Designing a nanobody against a DUF1934 protein

How can a nanobody grip a surface where oily side chains lie among charged and polar ones? It must cover the former while finding partners for any polar groups it strips of water. This is the problem posed by a site, built largely of strands, on the DUF1934 domain-containing protein from an Oscillospiraceae bacterium.

Target sequence: MMKDVIIKIKGTQGIDGEQDEIELTTDGRFGKRGDSYYMTYDESAMLGMDSVKTSIYIKPDNSVILQRTGAVESRLVVESGKRSSCYYNTAQGELIIGIFGETVKTELGLNGGKIHMCYTVDSNLKLISRNTVDITVREV

Starting nanobody: QVQLQESGGGLVQAGGSLRLSCAASGSIFGLNPVTWYRQAPGKQREWVATMLNPNRMKYASSVEGRFTLSRDNAKNTVYLQMNSLKPEDTAVYYCNLAQGFFNYWGQGTQVTVSS

Predicted complex (target, then binder):
Amino acid sequence: MMKDVIIKIKGTQGIDGEQDEIELTTDGRFGKRGDSYYMTYDESAMLGMDSVKTSIYIKPDNSVILQRTGAVESRLVVESGKRSSCYYNTAQGELIIGIFGETVKTELGLNGGKIHMCYTVDSNLKLISRNTVDITVREV
Amino acid sequence: QVQLQESGGGLVQAGGSLRLSCAASGSIFGLNPVTWYRQAPGKQREWVATMLNPNRMKYASSVEGRFTLSRDNAKNTVYLQMNSLKPEDTAVYYCNLAQGFFNYWGQGTQVTVSS
Repeated sequence: MMKDVIIKIKGTQGIDGEQDEIELTTDGRFGKRGDSYYMTYDESAMLGMDSVKTSIYIKPDNSVILQRTGAVESRLVVESGKRSSCYYNTAQGELIIGIFGETVKTELGLNGGKIHMCYTVDSNLKLISRNTVDITVREV
Repeated sequence: QVQLQESGGGLVQAGGSLRLSCAASGSIFGLNPVTWYRQAPGKQREWVATMLNPNRMKYASSVEGRFTLSRDNAKNTVYLQMNSLKPEDTAVYYCNLAQGFFNYWGQGTQVTVSS
């Protein structure tokens, strides 16, 4: 049920009054699993010889999960209207990273579509960044 | 904008040591994965080591036991301690900081290991 697609990701990240932008266009796979949509792509060409596989899951409650596996392992969860957090003890004290989903809009079907997200990142409830991410998925 | 700056490269004889630094500007450092890659002339960039978080590190088999990651959160810096260096370790070393959909790269620092 997975289809070959072109995935385009365009984002902005605002930190301390300055803005960074990204743009990625890559081949990938896209499908529906139950009530969730999901896509995968490899980042190997960008990251050298070792493979990093990226997966993006879009749940029916408008939660979006970005997960990397391989040489880099990470997980970002953006929940519309909610703050999710990760907690770590470090030698310098407690560190709590929070992700708050300000807006998540999806327009997806079996052949692809669009995702728009705005979310903030904080450290111990102090704002670090405000981010926008737009994803377009189209059939090859 | 987030800026990454690698430093600590140089010329060293085989068996020697160097400590590379990856310093991040701005407030993004936190718990985001920081990864070291290296690229020798005429070769593809290869993975060296990743600090996934303060408690989890991964190393390529070619460097495990010789290279060690550490961090200083107050300075927004990740260190790569490179011991028992070999001529095969000669490369430009790059750090990458990944935060969600965003990746940041430094300009690289040259490491040259003479026999």

All structures and binding effects here come from a model that predicts complexes and scores their interfaces; none is measured. Numbering is sequential along each chain, with no antibody scheme. Mutations are always in the nanobody, and each mutant is built from and compared with the incumbent, the best design so far.

1. What follows from valine in place of Ile28, phenylalanine in place of Leu31 and glutamate in place of Thr35, all in CDR1? Prediction: a large loss, with the nanobody docked differently. Leu31 lies against target Tyr88, Leu95 and Ile97, whereas phenylalanine only grazes target Gln13. Residue 28 moves from target Ile15 to Ile22, and residue 35 from the edge of target Val72 to Thr90. No single mutation can be blamed.

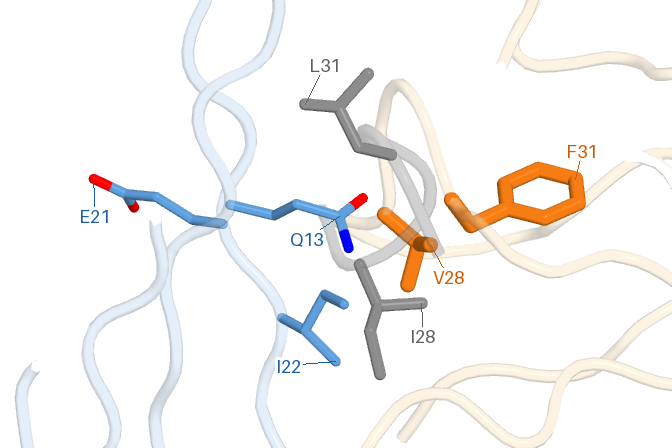
Phenylalanine and valine in place of Leu31 and Ile28 near target Gln13, Glu21 and Ile22, with the old binder overlaid on the new pose (old side chains gray, new orange, target blue). These views use one predicted model apiece and draw its polar contacts as dashes; a bond that most other predictions lack is treated as absent in the text.

2. How does CDR3 fare with isoleucine in place of Phe101 and methionine in place of Phe102? Prediction: binding is far weaker, and no reliable complex emerges. Phe101 nestles among target Ile9, Ile56, Leu66, Leu76, Met117, Val133 and Ile135, while Phe102 covers a patch including target Gly11, Thr12, Gln13 and Ile22. Hydrophobicity alone apparently cannot replace the pair of rings.

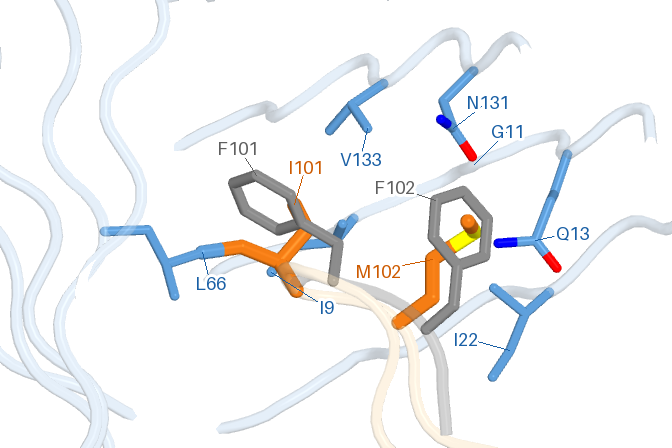
Isoleucine and methionine in place of Phe101 and Phe102, near target Ile9, Ile22 and Leu66.

3. What about isoleucine in place of Leu31 and asparagine in place of Phe101? Prediction: strongly disfavored by the calculation, which cannot place the nanobody with confidence. A small polar amide plausibly suits Phe101's oily pocket poorly, though the two mutations are not separated.

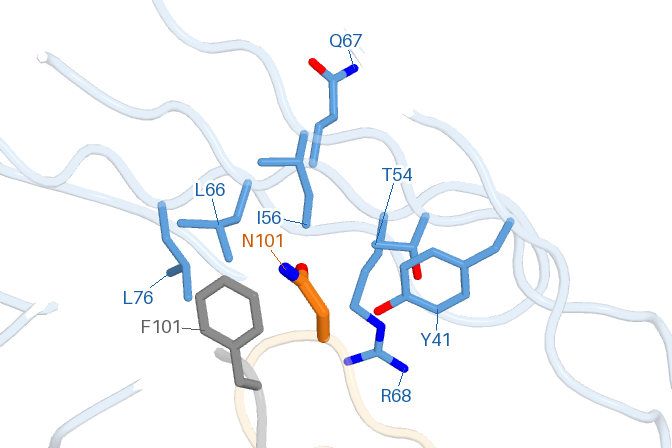
Asparagine in place of Phe101, near target Ile56, Leu66 and Leu76.

4. Does glutamate in place of Pro54 in CDR2 matter? Prediction: neutral. Either side chain rests on target Thr90, so proline's rigid ring seems dispensable. The nanobody's Ile28 leaves target Ile15 without evident cost.

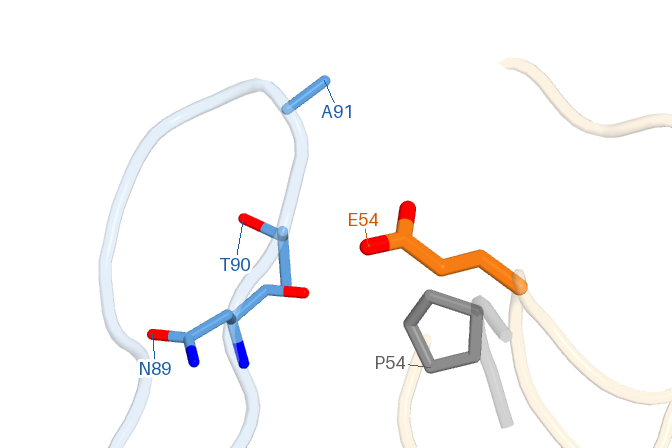
Glutamate in place of Pro54, beside target Thr90.

5. What does glutamine in place of Tyr104 do in CDR3? Prediction: binding is weaker. Tyrosine hydrogen-bonds to target Gln13 and Asp20 and leans on the latter; glutamine keeps only the bond to Asp20. Framework Tyr37 also loses target Leu47. Tyrosine's combination of ring and hydroxyl probably serves this polar patch better.

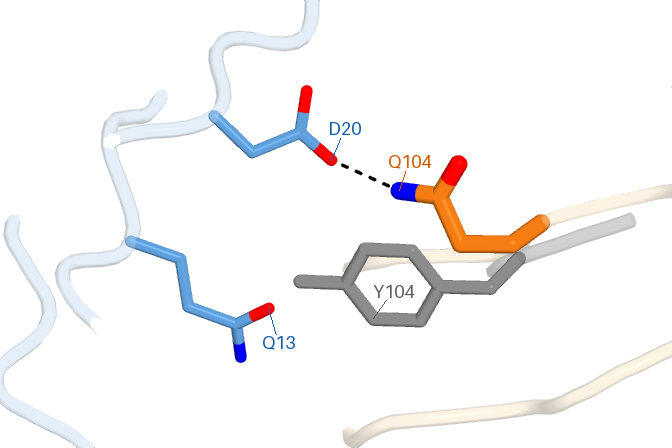
Glutamine in place of Tyr104, with target Gln13 and Asp20.

6. What comes of lysine in place of Asn53 in CDR2 and arginine in place of Gly100 in CDR3? Prediction: highly deleterious, leaving no trustworthy binding geometry. In the incumbent, Asn53 touches target Tyr88, and Gly100's backbone hydrogen-bonds to target Arg68. A long side chain may hinder that close approach, although lysine could also contribute.

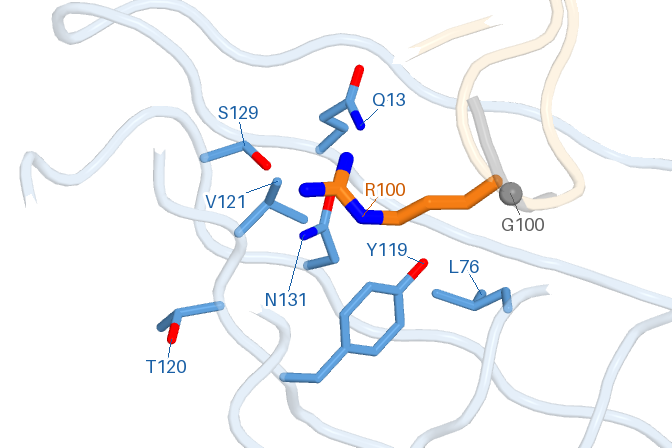
Arginine in place of Gly100, overlaid on the earlier pose near target Leu76, Tyr119 and Val121.

7. How do phenylalanine in place of Leu52, asparagine in place of Gly100 and leucine in place of Phe101 combine? Prediction: far inferior by the score. In CDR2, Phe52 keeps target Glu73 and adds Val72. Asn100 retains the backbone bond and reaches target Leu76 and Tyr119. Leu101, however, keeps only Ile9, Leu66 and Val133 of the target pocket, and incomplete filling may outweigh the additions.

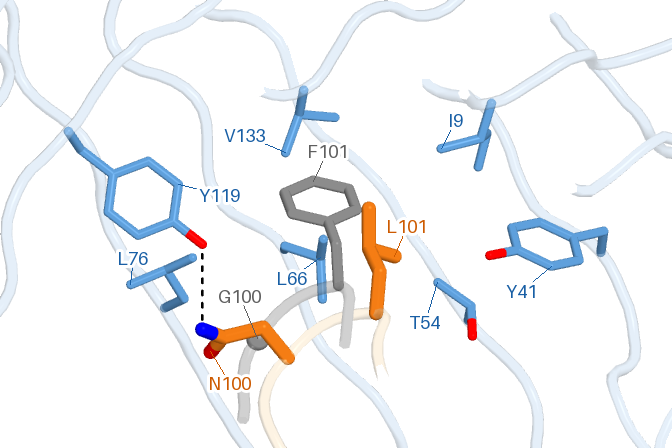
Leucine and asparagine in place of Phe101 and Gly100, near target Ile9, Leu66 and Tyr119.

8. What is the effect of aspartate in place of Asn55 in CDR2? Prediction: binding is essentially unchanged. Asparagine merely brushes target Asn89, and aspartate finds no lasting partner, consistent with a peripheral position. Contacts with target Ile15, Tyr88 and Thr90 also lapse.

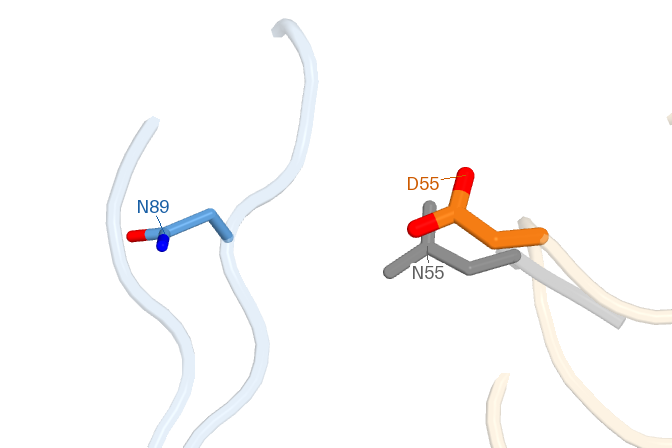
Aspartate in place of Asn55, near target Asn89.

9. And asparagine in place of neighboring Arg56? Prediction: deleterious. The salt bridge to target Glu73 disappears and the nanobody shifts, losing Thr50's hydrogen bond to the backbone of target Ala71 and Pro54's contact with target Thr90. The charge pair likely steadies CDR2 in this incumbent.

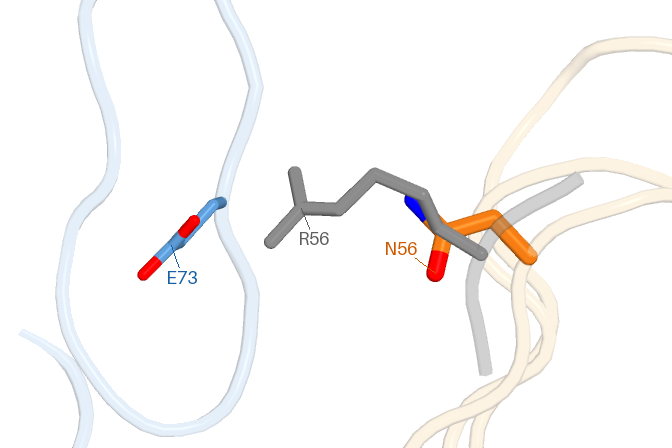
Asparagine in place of Arg56, near target Glu73.

10. What results from leucine in place of Ile28 and serine in place of Lys58? Prediction: a loss. Leucine gives up target Ile15 and scarcely reaches Ile128. In CDR2, serine forfeits lysine's salt bridge to target Glu73 and hydrogen bond to the backbone of target Gly70. These bonds are the likelier cause, since neutral mutants also shed the Ile15 contact.

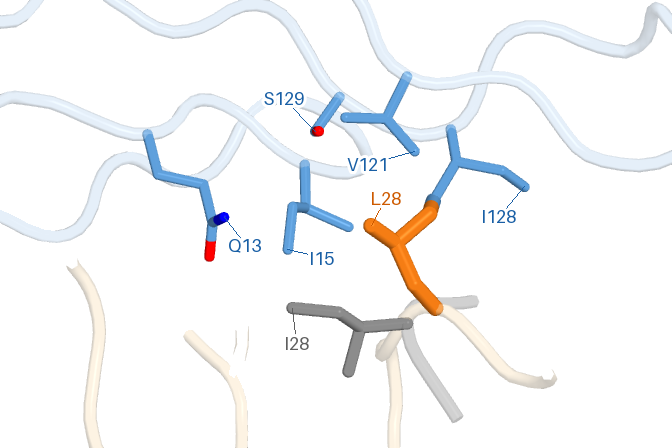
Leucine in place of Ile28, near target Ile15 and Ile128.

11. How does histidine in place of Phe102 compare? Prediction: inferior by the score. Histidine still meets target Thr12, Gln13 and Ile22 but misses Gly11, Asn131 and Val133. The smaller, more polar ring seems to cover these strands less well.

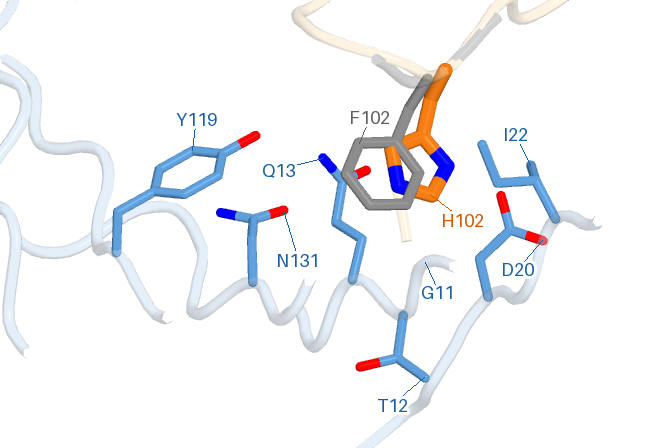
Histidine in place of Phe102, near target Gly11, Gln13 and Ile22.

12. What does histidine in place of Gln99 do in CDR3? Prediction: beneficial, and this mutant becomes the incumbent. Glutamine hydrogen-bonds to target Gln13. Histidine holds that partner through a backbone bond, lies against target Val121 and hydrogen-bonds to Ser129. A ring with polar nitrogens plausibly suits this mixed patch. Elsewhere, contacts form with target Asp16, Gly48 and Ser51, while those with Leu76, Tyr88 and Thr90 fade.

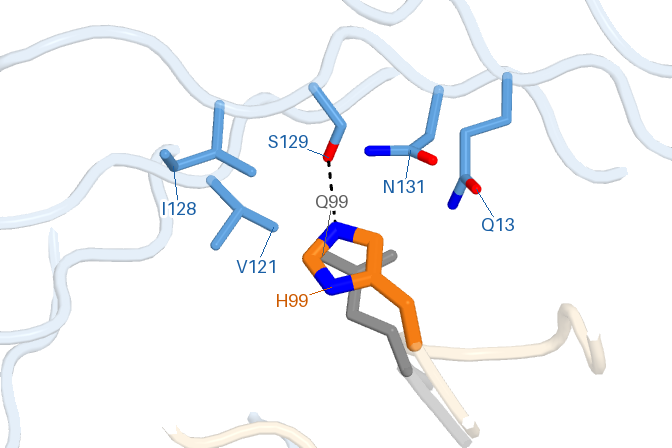
Histidine in place of Gln99, near target Gln13, Val121 and Ser129.

13. What about isoleucine in place of Leu31 with tyrosine in place of Asn103? Prediction: binding is stronger, and both are carried forward. In CDR3, Asn103 touches only target Leu47; tyrosine spreads across target Glu43, Met46, Leu47 and Arg68, hydrogen-bonding to both charged residues. Ile31 trades target Tyr88 for Ile128. Tyrosine's ring and hydroxyl offer an attractive explanation, but its contribution is not isolated.

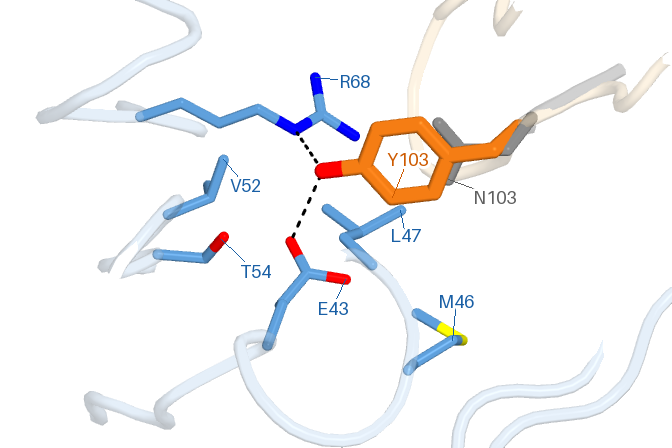
Tyrosine in place of Asn103, near target Glu43, Met46, Leu47 and Arg68.

14. What follows from isoleucine in place of both Gly30 and Leu52, with serine in place of Asn55? Prediction: disfavored by the calculation. In CDR1, Ile30 settles on target Leu95, which glycine hardly reaches, while Ser55 preserves a bond to the backbone of target Asn89. Ile52 loses target Val72, and the framework loses contacts with target Met46, Leu47 and Gly48 while gaining Met49. These mixed changes reveal no clear cause.

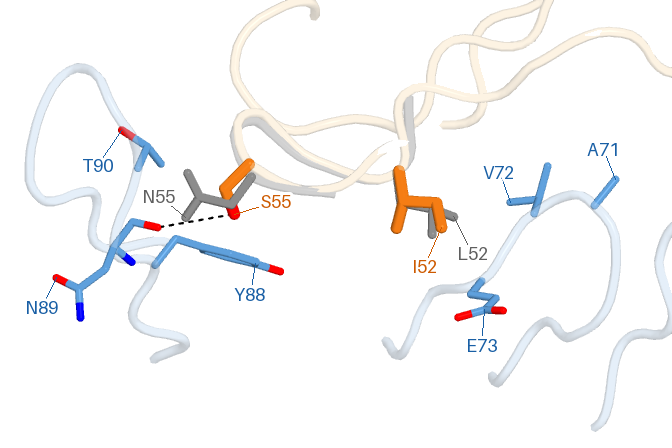
Isoleucine and serine in place of Leu52 and Asn55, near target Val72, Glu73 and Asn89.

15. How do aspartate in place of Leu52, glutamate in place of Pro54 and leucine in place of Ala98 combine? Prediction: a gain, so all three join the incumbent. In CDR3, leucine reaches target Leu47, Arg68 and Val72, where alanine has no stable partner. Glu54 exchanges target Thr90 for Tyr88 and a hydrogen bond to Asn89's backbone. Asp52 releases target Val72 and Glu73, and the nanobody's Arg56 loses its salt bridge. Leucine's nonpolar packing may offset these losses, but the credit belongs to the set.

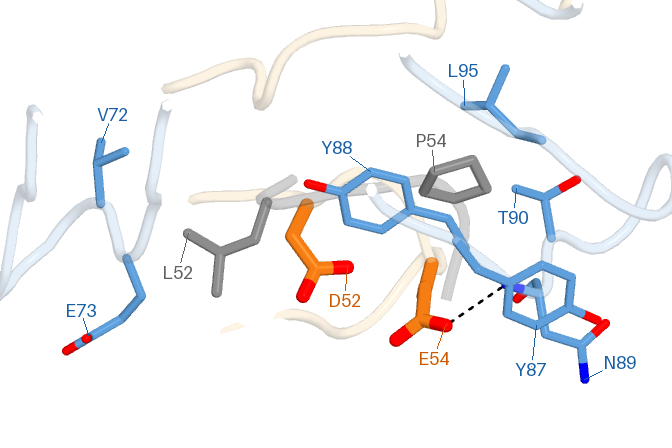
Glutamate and aspartate in place of Pro54 and Leu52, near target Glu73, Tyr88 and Asn89.

16. Does serine in place of Asn53 matter? Prediction: neutral, and the incumbent stays. Serine leaves target Tyr88 and just skims Thr90, suggesting that asparagine's contact contributes little.

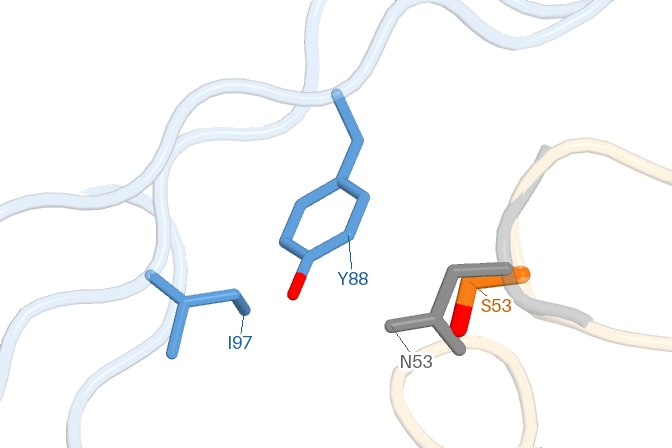
Serine in place of Asn53, near target Tyr88 and Ile97.

17. What comes of histidine in place of Glu54 and tryptophan in place of Gly100? Prediction: binding is much weaker. Histidine replaces contacts at target Tyr88 and Asn89 with a bond to Tyr87's backbone. Tryptophan keeps the backbone bond to target Arg68 and adds Leu66 and Leu76. However, Ile31 loses target Ile128, and framework Arg45 loses its bonds to target Met46 and Leu47. Bulk at position 100 may unseat these other contacts, though histidine could share the blame.

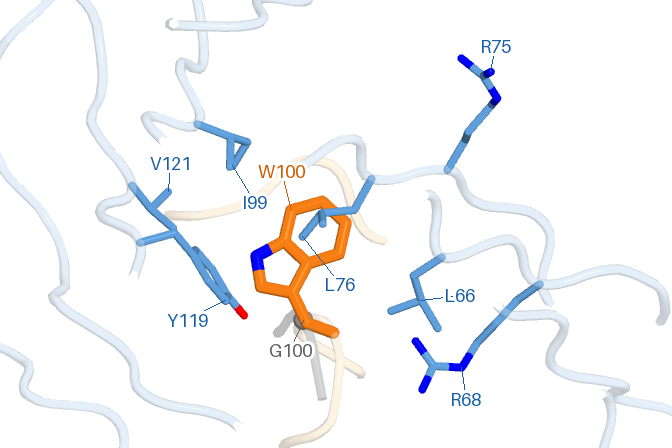
Tryptophan in place of Gly100, near target Leu66, Arg68 and Leu76.

18. What results from arginine in place of Gly26, threonine in place of Phe102 and phenylalanine in place of Tyr104? Prediction: a large loss, with no dependable docking. Gly26 in CDR1 has no persistent contact to lose. Threonine removes a ring covering the target's strands, and phenylalanine lacks tyrosine's hydroxyl for bonding near target Gln13 and Asp20, making these two the likelier causes.

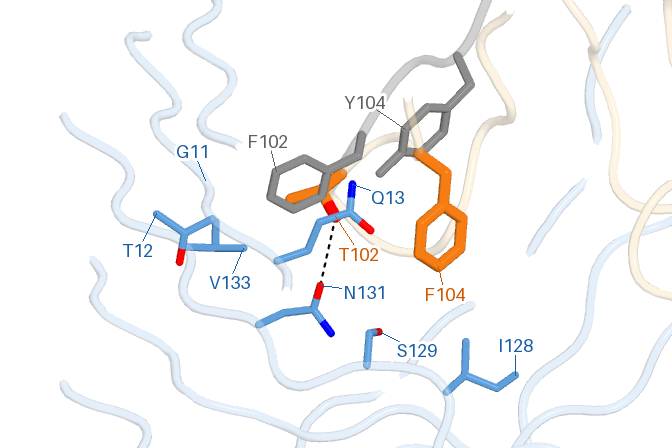
Threonine and phenylalanine in place of Phe102 and Tyr104, near target Gly11, Thr12 and Gln13.

The best design overall is mutant 15, carrying Ile31, Asp52, Glu54, Leu98, His99 and Tyr103. It is far superior to the start by the score, and its interface is modelled with confidence.

Final sequence: QVQLQESGGGLVQAGGSLRLSCAASGSIFGINPVTWYRQAPGKQREWVATMDNENRMKYASSVEGRFTLSRDNAKNTVYLQMNSLKPEDTAVYYCNLLHGFFYYWGQGTQVTVSS

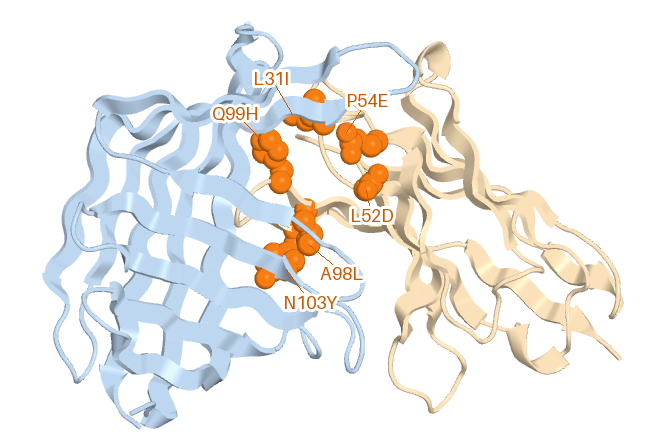
The final complex, with the target pale blue, the nanobody pale orange and mutated side chains as orange spheres.

What does this target want from a binder? The predictions favor an interface carried by CDR3, with Phe101 filling the hydrophobic pocket, Phe102 covering the adjoining strands and Gly100 bonding through its backbone to target Arg68. Around this core they favor rings that also hydrogen-bond: His99, Tyr104 and, on evidence from a double mutant, Tyr103. Aliphatic Leu98 and Ile31 meet nonpolar patches, though each arrives with other mutations.

In CDR2, the calculation appears to prefer a positive partner for target Glu73, ultimately Lys58, and tolerates the single mutations tried at positions 53 to 55. It disfavors every mutant that replaces Phe101, Phe102 or Tyr104, or adds a side chain at position 100. Most of those carry several mutations, but together they argue against disturbing this core, even when new contacts appear.